# Nanobody mutants against a putative transcriptional regulator from Phyllobacteriaceae

Target sequence: MVEDDFDFDDSPEWHGGNTRPLDASAKLVLARALLDLSQRDFAGLLGIPVATLRNWEQRRTEPDAVAKTLIDLIYDDPQGMRDRMARRTAA

Starting nanobody, numbered sequentially like the target: QVQLVESGGGLVQAGGSLRLSCAASGRISSDSIMGWFRQAPGKERDIVAAILLRYGFPYYADSVKGRFTISRDNAKNTVYLQMNSLKPEDTAVYYCNAKTFNEEDGRYDPSWGQGTQVTVSS

Folding the sequences together gives this model.
Amino acid sequence: MVEDDFDFDDSPEWHGGNTRPLDASAKLVLARALLDLSQRDFAGLLGIPVATLRNWEQRRTEPDAVAKTLIDLIYDDPQGMRDRMARRTAA
Amino acid sequence: QVQLVESGGGLVQAGGSLRLSCAASGRISSDSIMGWFRQAPGKERDIVAAILLRYGFPYYADSVKGRFTISRDNAKNTVYLQMNSLKPEDTAVYYCNAKTFNEEDGRYDPSWGQGTQVTVSS
Repeated sequence: MVEDDFDFDDSPEWHGGNTRPLDASAKLVLARALLDLSQRDFAGLLGIPVATLRNWEQRRTEPDAVAKTLIDLIYDDPQGMRDRMARRTAA
Repeated sequence: QVQLVESGGGLVQAGGSLRLSCAASGRISSDSIMGWFRQAPGKERDIVAAILLRYGFPYYADSVKGRFTISRDNAKNTVYLQMNSLKPEDTAVYYCNAKTFNEEDGRYDPSWGQGTQVTVSS
């Protein structure tokens, strides 16, 4: 059910000193949301099955080391990586 | 219905600072992402910074890392962008964005503000 009340007063004060570490799932979700992509379109951009992306985002499976490196690169620069990957598929 | 109102833009000399504010009216799910995009004339709208509201996970574009800080006000539905060491290439219309998680298809549905002009003169 949708939780449509979010009370900022109950949220922890956020600043650089209390930021929690990101994992691969969070990086994928952030990158995909920032790029305005569905899971299907993002998986297509990455060249992976959509089921694989869903499993990574839901933490059902853990990406291997090579995949984690790719995820880190995308998270570091989502727009630039989208542009580079789109050029590859267009060629 | 979520409405986003930006403020704090203006004209500033290079090396200066500005703080942008984005006030959200209505309700925002804690699973939402709020952030800032910018668009210079003739260019695409580019990500600047974003924050996952529930966990406070920030993202910054490389071009602004170390100079810009995204934060939120615990007392209000407001997100801030502190912009320091401003450069002429930071000149753009800055848009607040809220991306609401849609559990049915795993997509984020965007809402946009009207934008606030930031002009950095040399």

All structures and binding outcomes here were predicted by computer, not measured.

## 1. R27Y/S29M/G56S

In CDR1, R27 formed a salt bridge with target D4, while S29 had no stable partner. The backbone of G56, in CDR2, hydrogen-bonded to target W14. The mutant scored level with the parent and was not kept. Its position on the target was too uncertain to interpret.

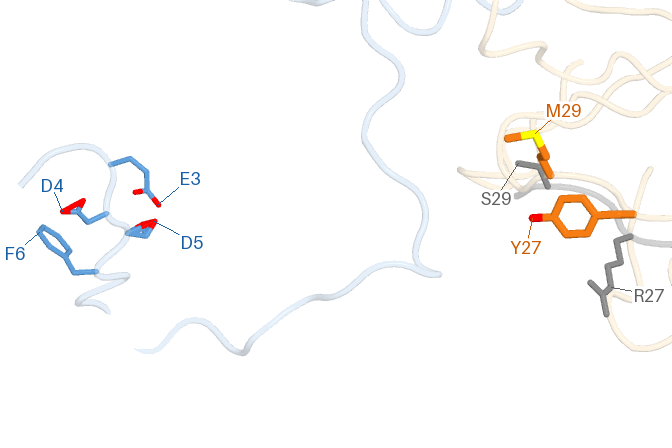
R27Y and S29M near target D4, D5 and F6, with old side chains gray, new ones orange and target residues blue. Here and below, any dashes link polar atoms that lie close in one sampled model; only those that persist from model to model count as bonds in the text.

## 2. S30R/I33R

In CDR1, S30 made no lasting contact and I33 lay against target L30. The replacements were expected to reduce affinity, and the model could not place the mutant reliably. A charged arginine may be a poor neighbor for that leucine.

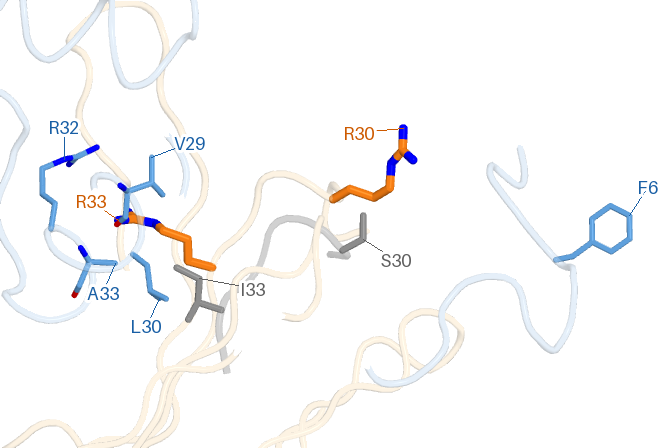
S30R and I33R with target F6, V29, L30 and A33.

## 3. F57T/Y59M

These CDR2 aromatics covered hydrophobic residues: F57 met target L22 and A26, and Y59 met target L34, Y75 and P78. The mutant scored far above the parent and took its place.

T57 still touched target L22 and added a hydrogen bond to the target R20 backbone, while M59 retained target Y75 and P78. In the framework, E44 gained a salt bridge with target R82, though close to the like-charged D83, and the R45 backbone bonded to target Q79. Slimmer side chains may have let CDR2 settle against the target's loop.

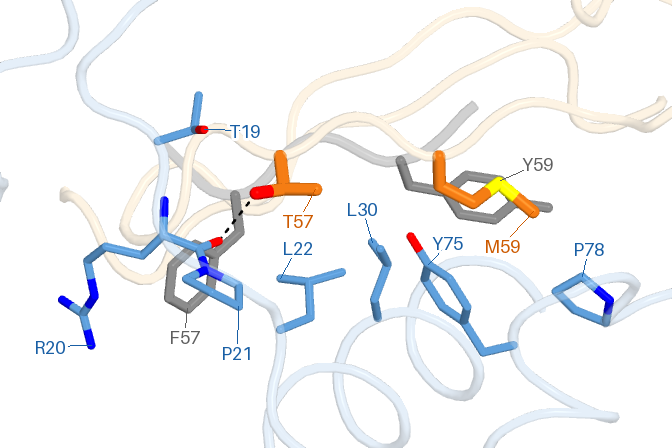
F57T and Y59M with target R20, L22, Y75 and P78.

## 4. G26A/I33Q/T57R

G26 in CDR1 had no regular partner, I33 contacted target L30, and T57 bonded to the target R20 backbone. The combination was predicted to be very damaging.

The binder shifted, and its A26 remained unengaged. Q33 only grazed target V29 and A33, and R57 lay on target T19 and L22 without the hydrogen bond. Framework contacts with target L34 and R82 also went. Losing both hydrophobic packing and a polar anchor probably contributed.

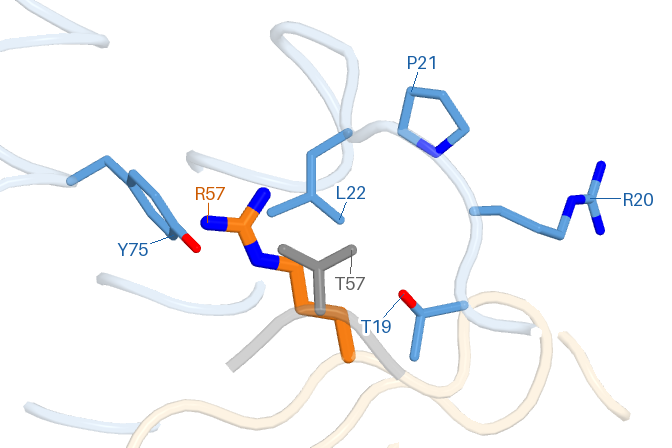
T57R with target T19, R20 and L22.

## 5. S30P/Y55G/T57V

S30 brushed target P12. Y55 in CDR2 paired backbone to backbone with target R20, packed against R20, L22 and A26, and hydrogen-bonded to R59. T57 also bonded to target R20. Predicted affinity fell sharply, and no dependable pose emerged. Removing the tyrosine ring and threonine hydroxyl together plausibly loosened CDR2.

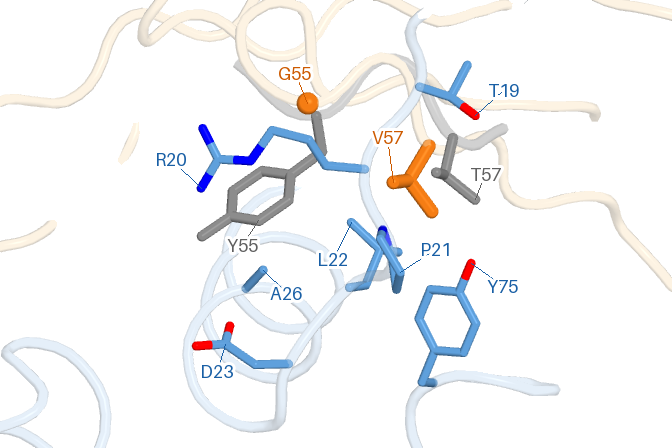
Y55G and T57V, superposed on the parent's pose, with target R20, L22 and A26.

## 6. S30Y/I33V/I51T/G56F

S30 lightly touched target P12, and I33 met target L30. In CDR2, I51 rested on target W14, and G56 skimmed W14 and T19. This mutant scored below the parent.

In a shifted pose, Y30 reached target F6 and the D10 backbone, V33 met target L30 and A33, T51 kept target W14, and F56 covered target W14 and T19. However, Y55 lost its backbone pairing with target R20, and E44 its salt bridge. The added packing apparently did not compensate.

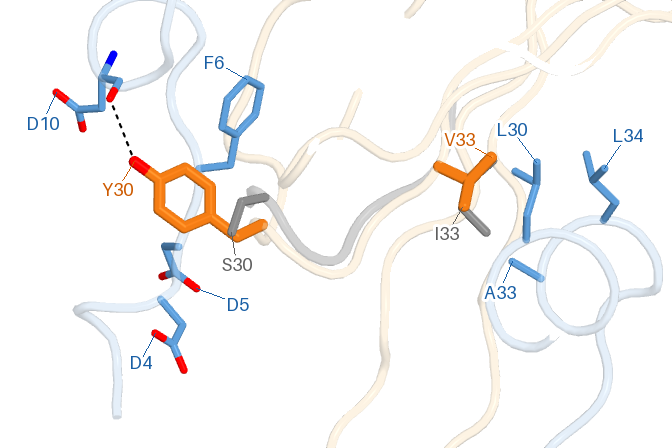
S30Y and I33V with target F6, D10, L30 and A33, the parent superposed on the mutant's pose.

## 7. S30Y/R54W/Y55R/M59A

S30 grazed target P12, and R54 in CDR2 sat near the like-charged target R20. Y55 engaged target R20, L22, A26 and R59, while M59 met target Y75 and P78. The replacements were expected to reduce affinity greatly.

The nanobody bound in a different pose, with Y30 on target G17 and R20, W54 on target L22, and A59 on target L34 and Q79. R55 moved to target Y75 and formed a salt bridge with D76, seemingly a poor trade for the tyrosine's contacts.

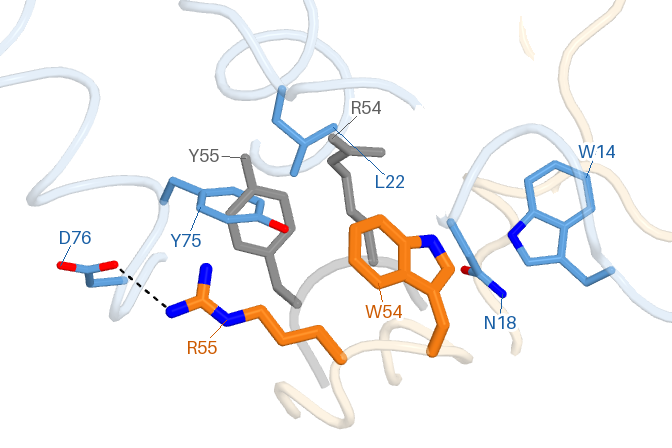
R54W and Y55R with target L22, Y75 and D76, the parent superposed on the mutant's pose.

## 8. R27E/G56N/T57I

R27 made only glancing contact with target F6, as did G56 with target W14 and T19. T57 bonded to the target R20 backbone. The mutant scored far below the parent and had no well-defined pose. Isoleucine cannot make threonine's side-chain hydrogen bond, and glutamate may be repelled by the target's acidic N-terminus.

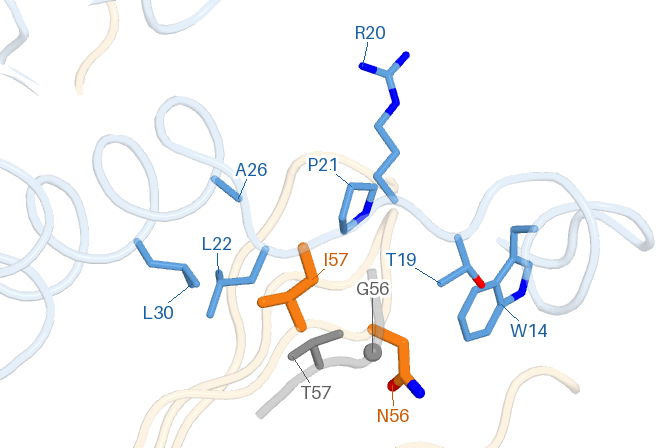
G56N and T57I with target W14, T19, R20 and L22.

## 9. I28T/T57D/M59Y/K99M

I28 in CDR1 had no consistent contact, T57 held target R20 and L22, and M59 met target Y75 and P78. K99 in CDR3 lay on target A33 and L34 and formed a salt bridge with D36. The set was predicted to be strongly damaging.

The pose shifted. T28 skimmed target D5 and F6, D57 formed a salt bridge with target R20, Y59 met target L22 and Y75, and M99 met target V29 and A33. Framework I47 lost target L34, P78 and Q79. The new charge pair may not have made up for the displaced packing and lost backbone bond.

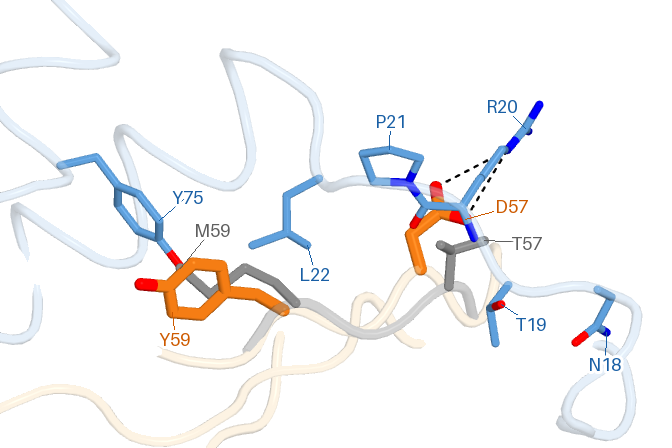
T57D and M59Y with target R20, L22 and Y75, the parent superposed on the mutant's pose.

## 10. G26K/S30G

In CDR1, G26 had no steady partner and S30 just reached target P12. Predicted affinity dropped steeply, and the mutant could not be placed with confidence. Such sparse contacts do not explain the result, though the loop's shape may have changed.

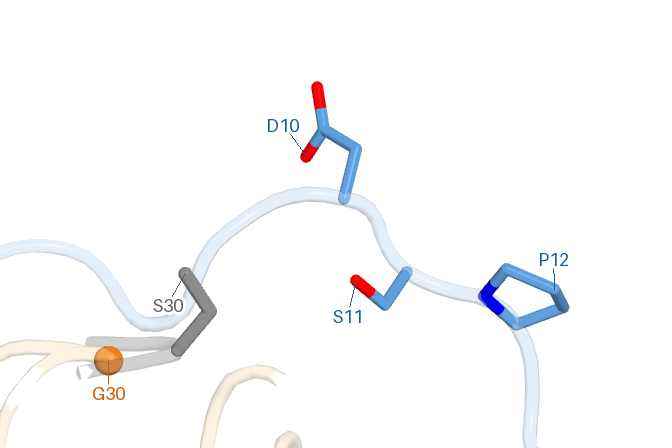
S30G with target D10, S11 and P12.

## 11. S30G/Y55D/Y108R

S30 brushed target P12, Y55 engaged target R20, L22, A26 and R59, and Y108 in CDR3 covered target V29 and A33. The mutant scored far below the parent, with an uncertain pose. Charged side chains probably suited the hydrophobic surfaces under both tyrosines poorly.

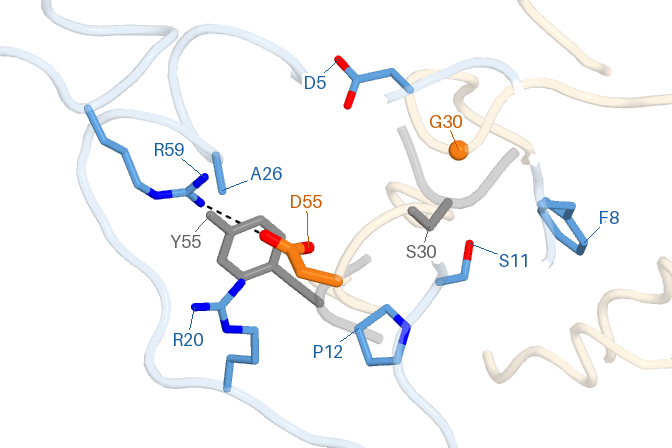
S30G and Y55D with target P12, R20, A26 and R59.

## 12. S30G/Y55H

S30 lay at the edge of target P12, and Y55 combined packing with hydrogen bonds to target R20 and R59. The pair was expected to reduce affinity severely, and no reliable pose was found. Histidine may lack tyrosine's reach, but S30G, shared with the previous two mutants, could also be responsible.

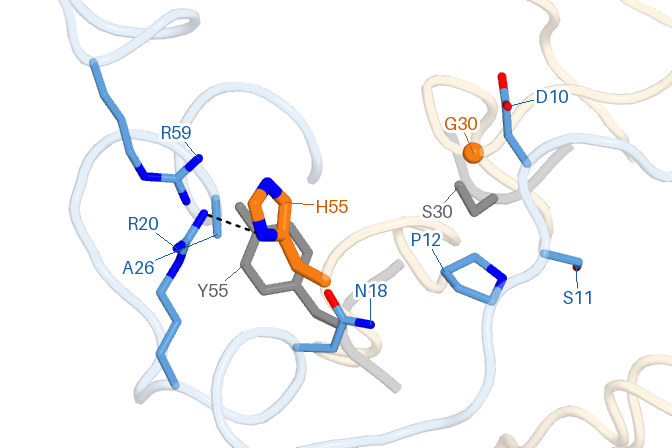
S30G and Y55H with target P12, R20, A26 and R59.

## 13. S30K/L52M/G106S

S30 grazed target P12, L52 in CDR2 touched target A26, and the G106 backbone in CDR3 bonded to target R32. The replacements were predicted to be advantageous, and the mutant became the parent.

K30 packed against target F6, and M52 spread across target A26, V29 and L30. S106 kept the backbone bond, although I51 lost target W14. Flexible methionine may have covered the helix better, and lysine may suit the acidic N-terminus, but neither was tested alone.

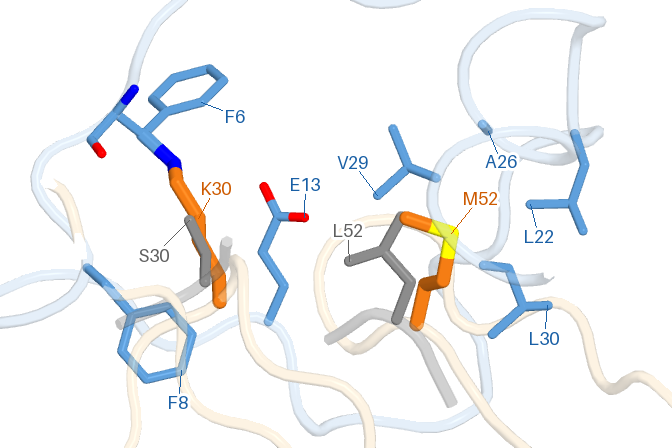
S30K and L52M with target F6, A26, V29 and L30.

## 14. K30Y/R54D/G56R/P110R

K30 rested on target F6, and R54 was near target R20. G56 and, in CDR3, P110 lightly touched target T19 and D36, respectively. The mutant scored far below the parent and lacked a trustworthy pose. Any relief of repulsion at position 54 was apparently outweighed, perhaps by crowding at 56.

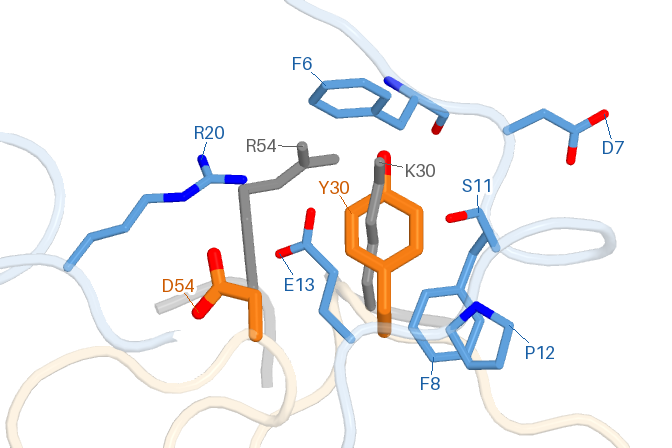
K30Y and R54D, superposed on the parent's pose, with target F6, D7 and R20.

## 15. T57H/P58A/K99F/S106G

T57 held the target R20 backbone and L22, while P58 in CDR2 skimmed target Y75. K99 lay on target A33 and L34, and S106 bonded to target R32. The combination was expected to enhance affinity and was carried forward.

In a shifted pose, H57 packed against target R20, L22, D23 and A26 and hydrogen-bonded to R59. A58 met target T19 and paired with the R20 backbone, plausibly helped by the amide hydrogen that proline lacks. F99 covered target A33 and L34, and G106 kept target R32 while adding a backbone bond to Q39. I51 and L53 engaged target W14, perhaps helping offset the lost framework bonds to target Q79 and R82.

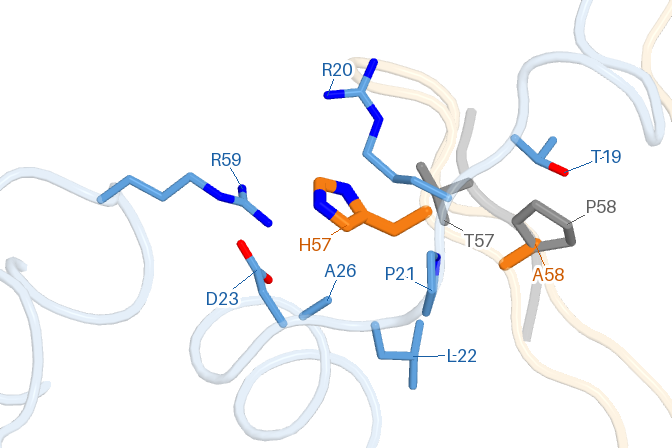
T57H and P58A with target T19, R20, L22 and R59, the parent superposed on the mutant's pose.

## 16. I51V/A58F/D105F

I51 lay on target W14, A58 engaged target T19 and R20, and D105 in CDR3 grazed target S38. The replacements were predicted to be highly damaging and were not kept.

V51 retained target W14, F58 extended to target P21 while keeping the backbone bond, and F105 still only grazed target S38. Despite added packing around target W14, L53 lost its hydrogen bond there, M52 lost target L30, and Y108 lost target R32. These losses, or the largely unengaged ring at 105, may account for the drop.

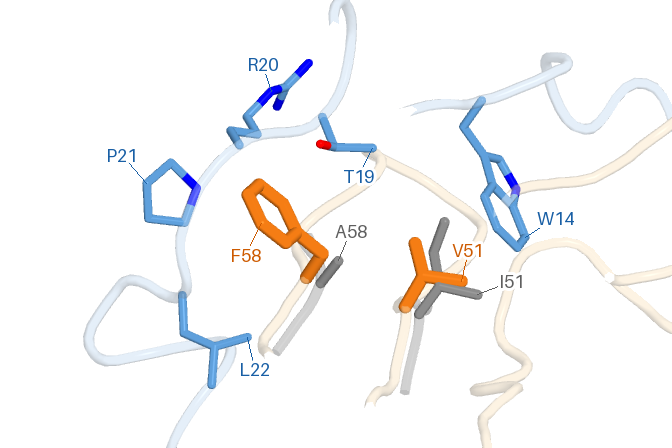
I51V and A58F with target W14, T19, R20 and P21.

## The best design and what the target favors

Mutant 15 was the best overall, scoring far above the start with a confidently modelled interface. It carried S30K/L52M/F57H/P58A/Y59M/K99F.

Final sequence: QVQLVESGGGLVQAGGSLRLSCAASGRISKDSIMGWFRQAPGKERDIVAAIMLRYGHAMYADSVKGRFTISRDNAKNTVYLQMNSLKPEDTAVYYCNAFTFNEEDGRYDPSWGQGTQVTVSS

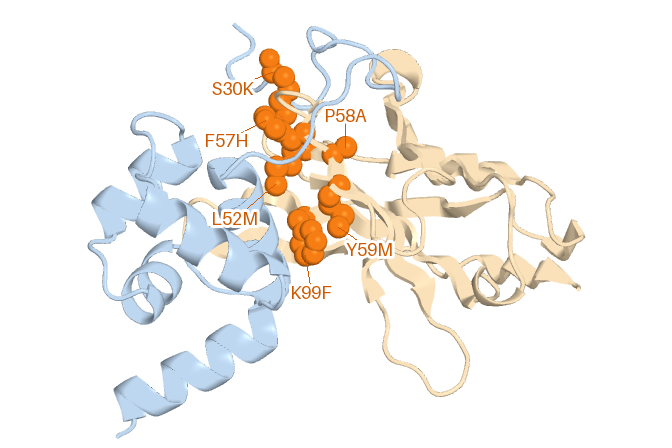
The final complex, with the target pale blue, the nanobody pale orange and side chains that differ from the start as orange spheres.

Since replacements always came in groups, the preferences at single positions are inferences. The predictions favored hydrophobic cover for target L22 and the helix face of A26, V29, L30, A33 and L34, supplied by binder I33, F37, M52, M59, F99 and Y108. They also favored CDR2 backbone bonds to target W14 and R20, with tyrosine at binder 55, glycine at 56, an uncharged hydrogen-bonding side chain at 57 (threonine or histidine) and alanine at 58. At the edges, basic binder residues complemented target acids: R27 with D7, K30 with D10 and R107 with D41.

The predictions argued against polar or charged replacements at binder 33 and 108, losing Y55, charged or purely aliphatic side chains at 57, glycine at 30 and added bulk at 56 or 58. New contacts alone were a poor guide, as several mutants gained them and still scored below the parent.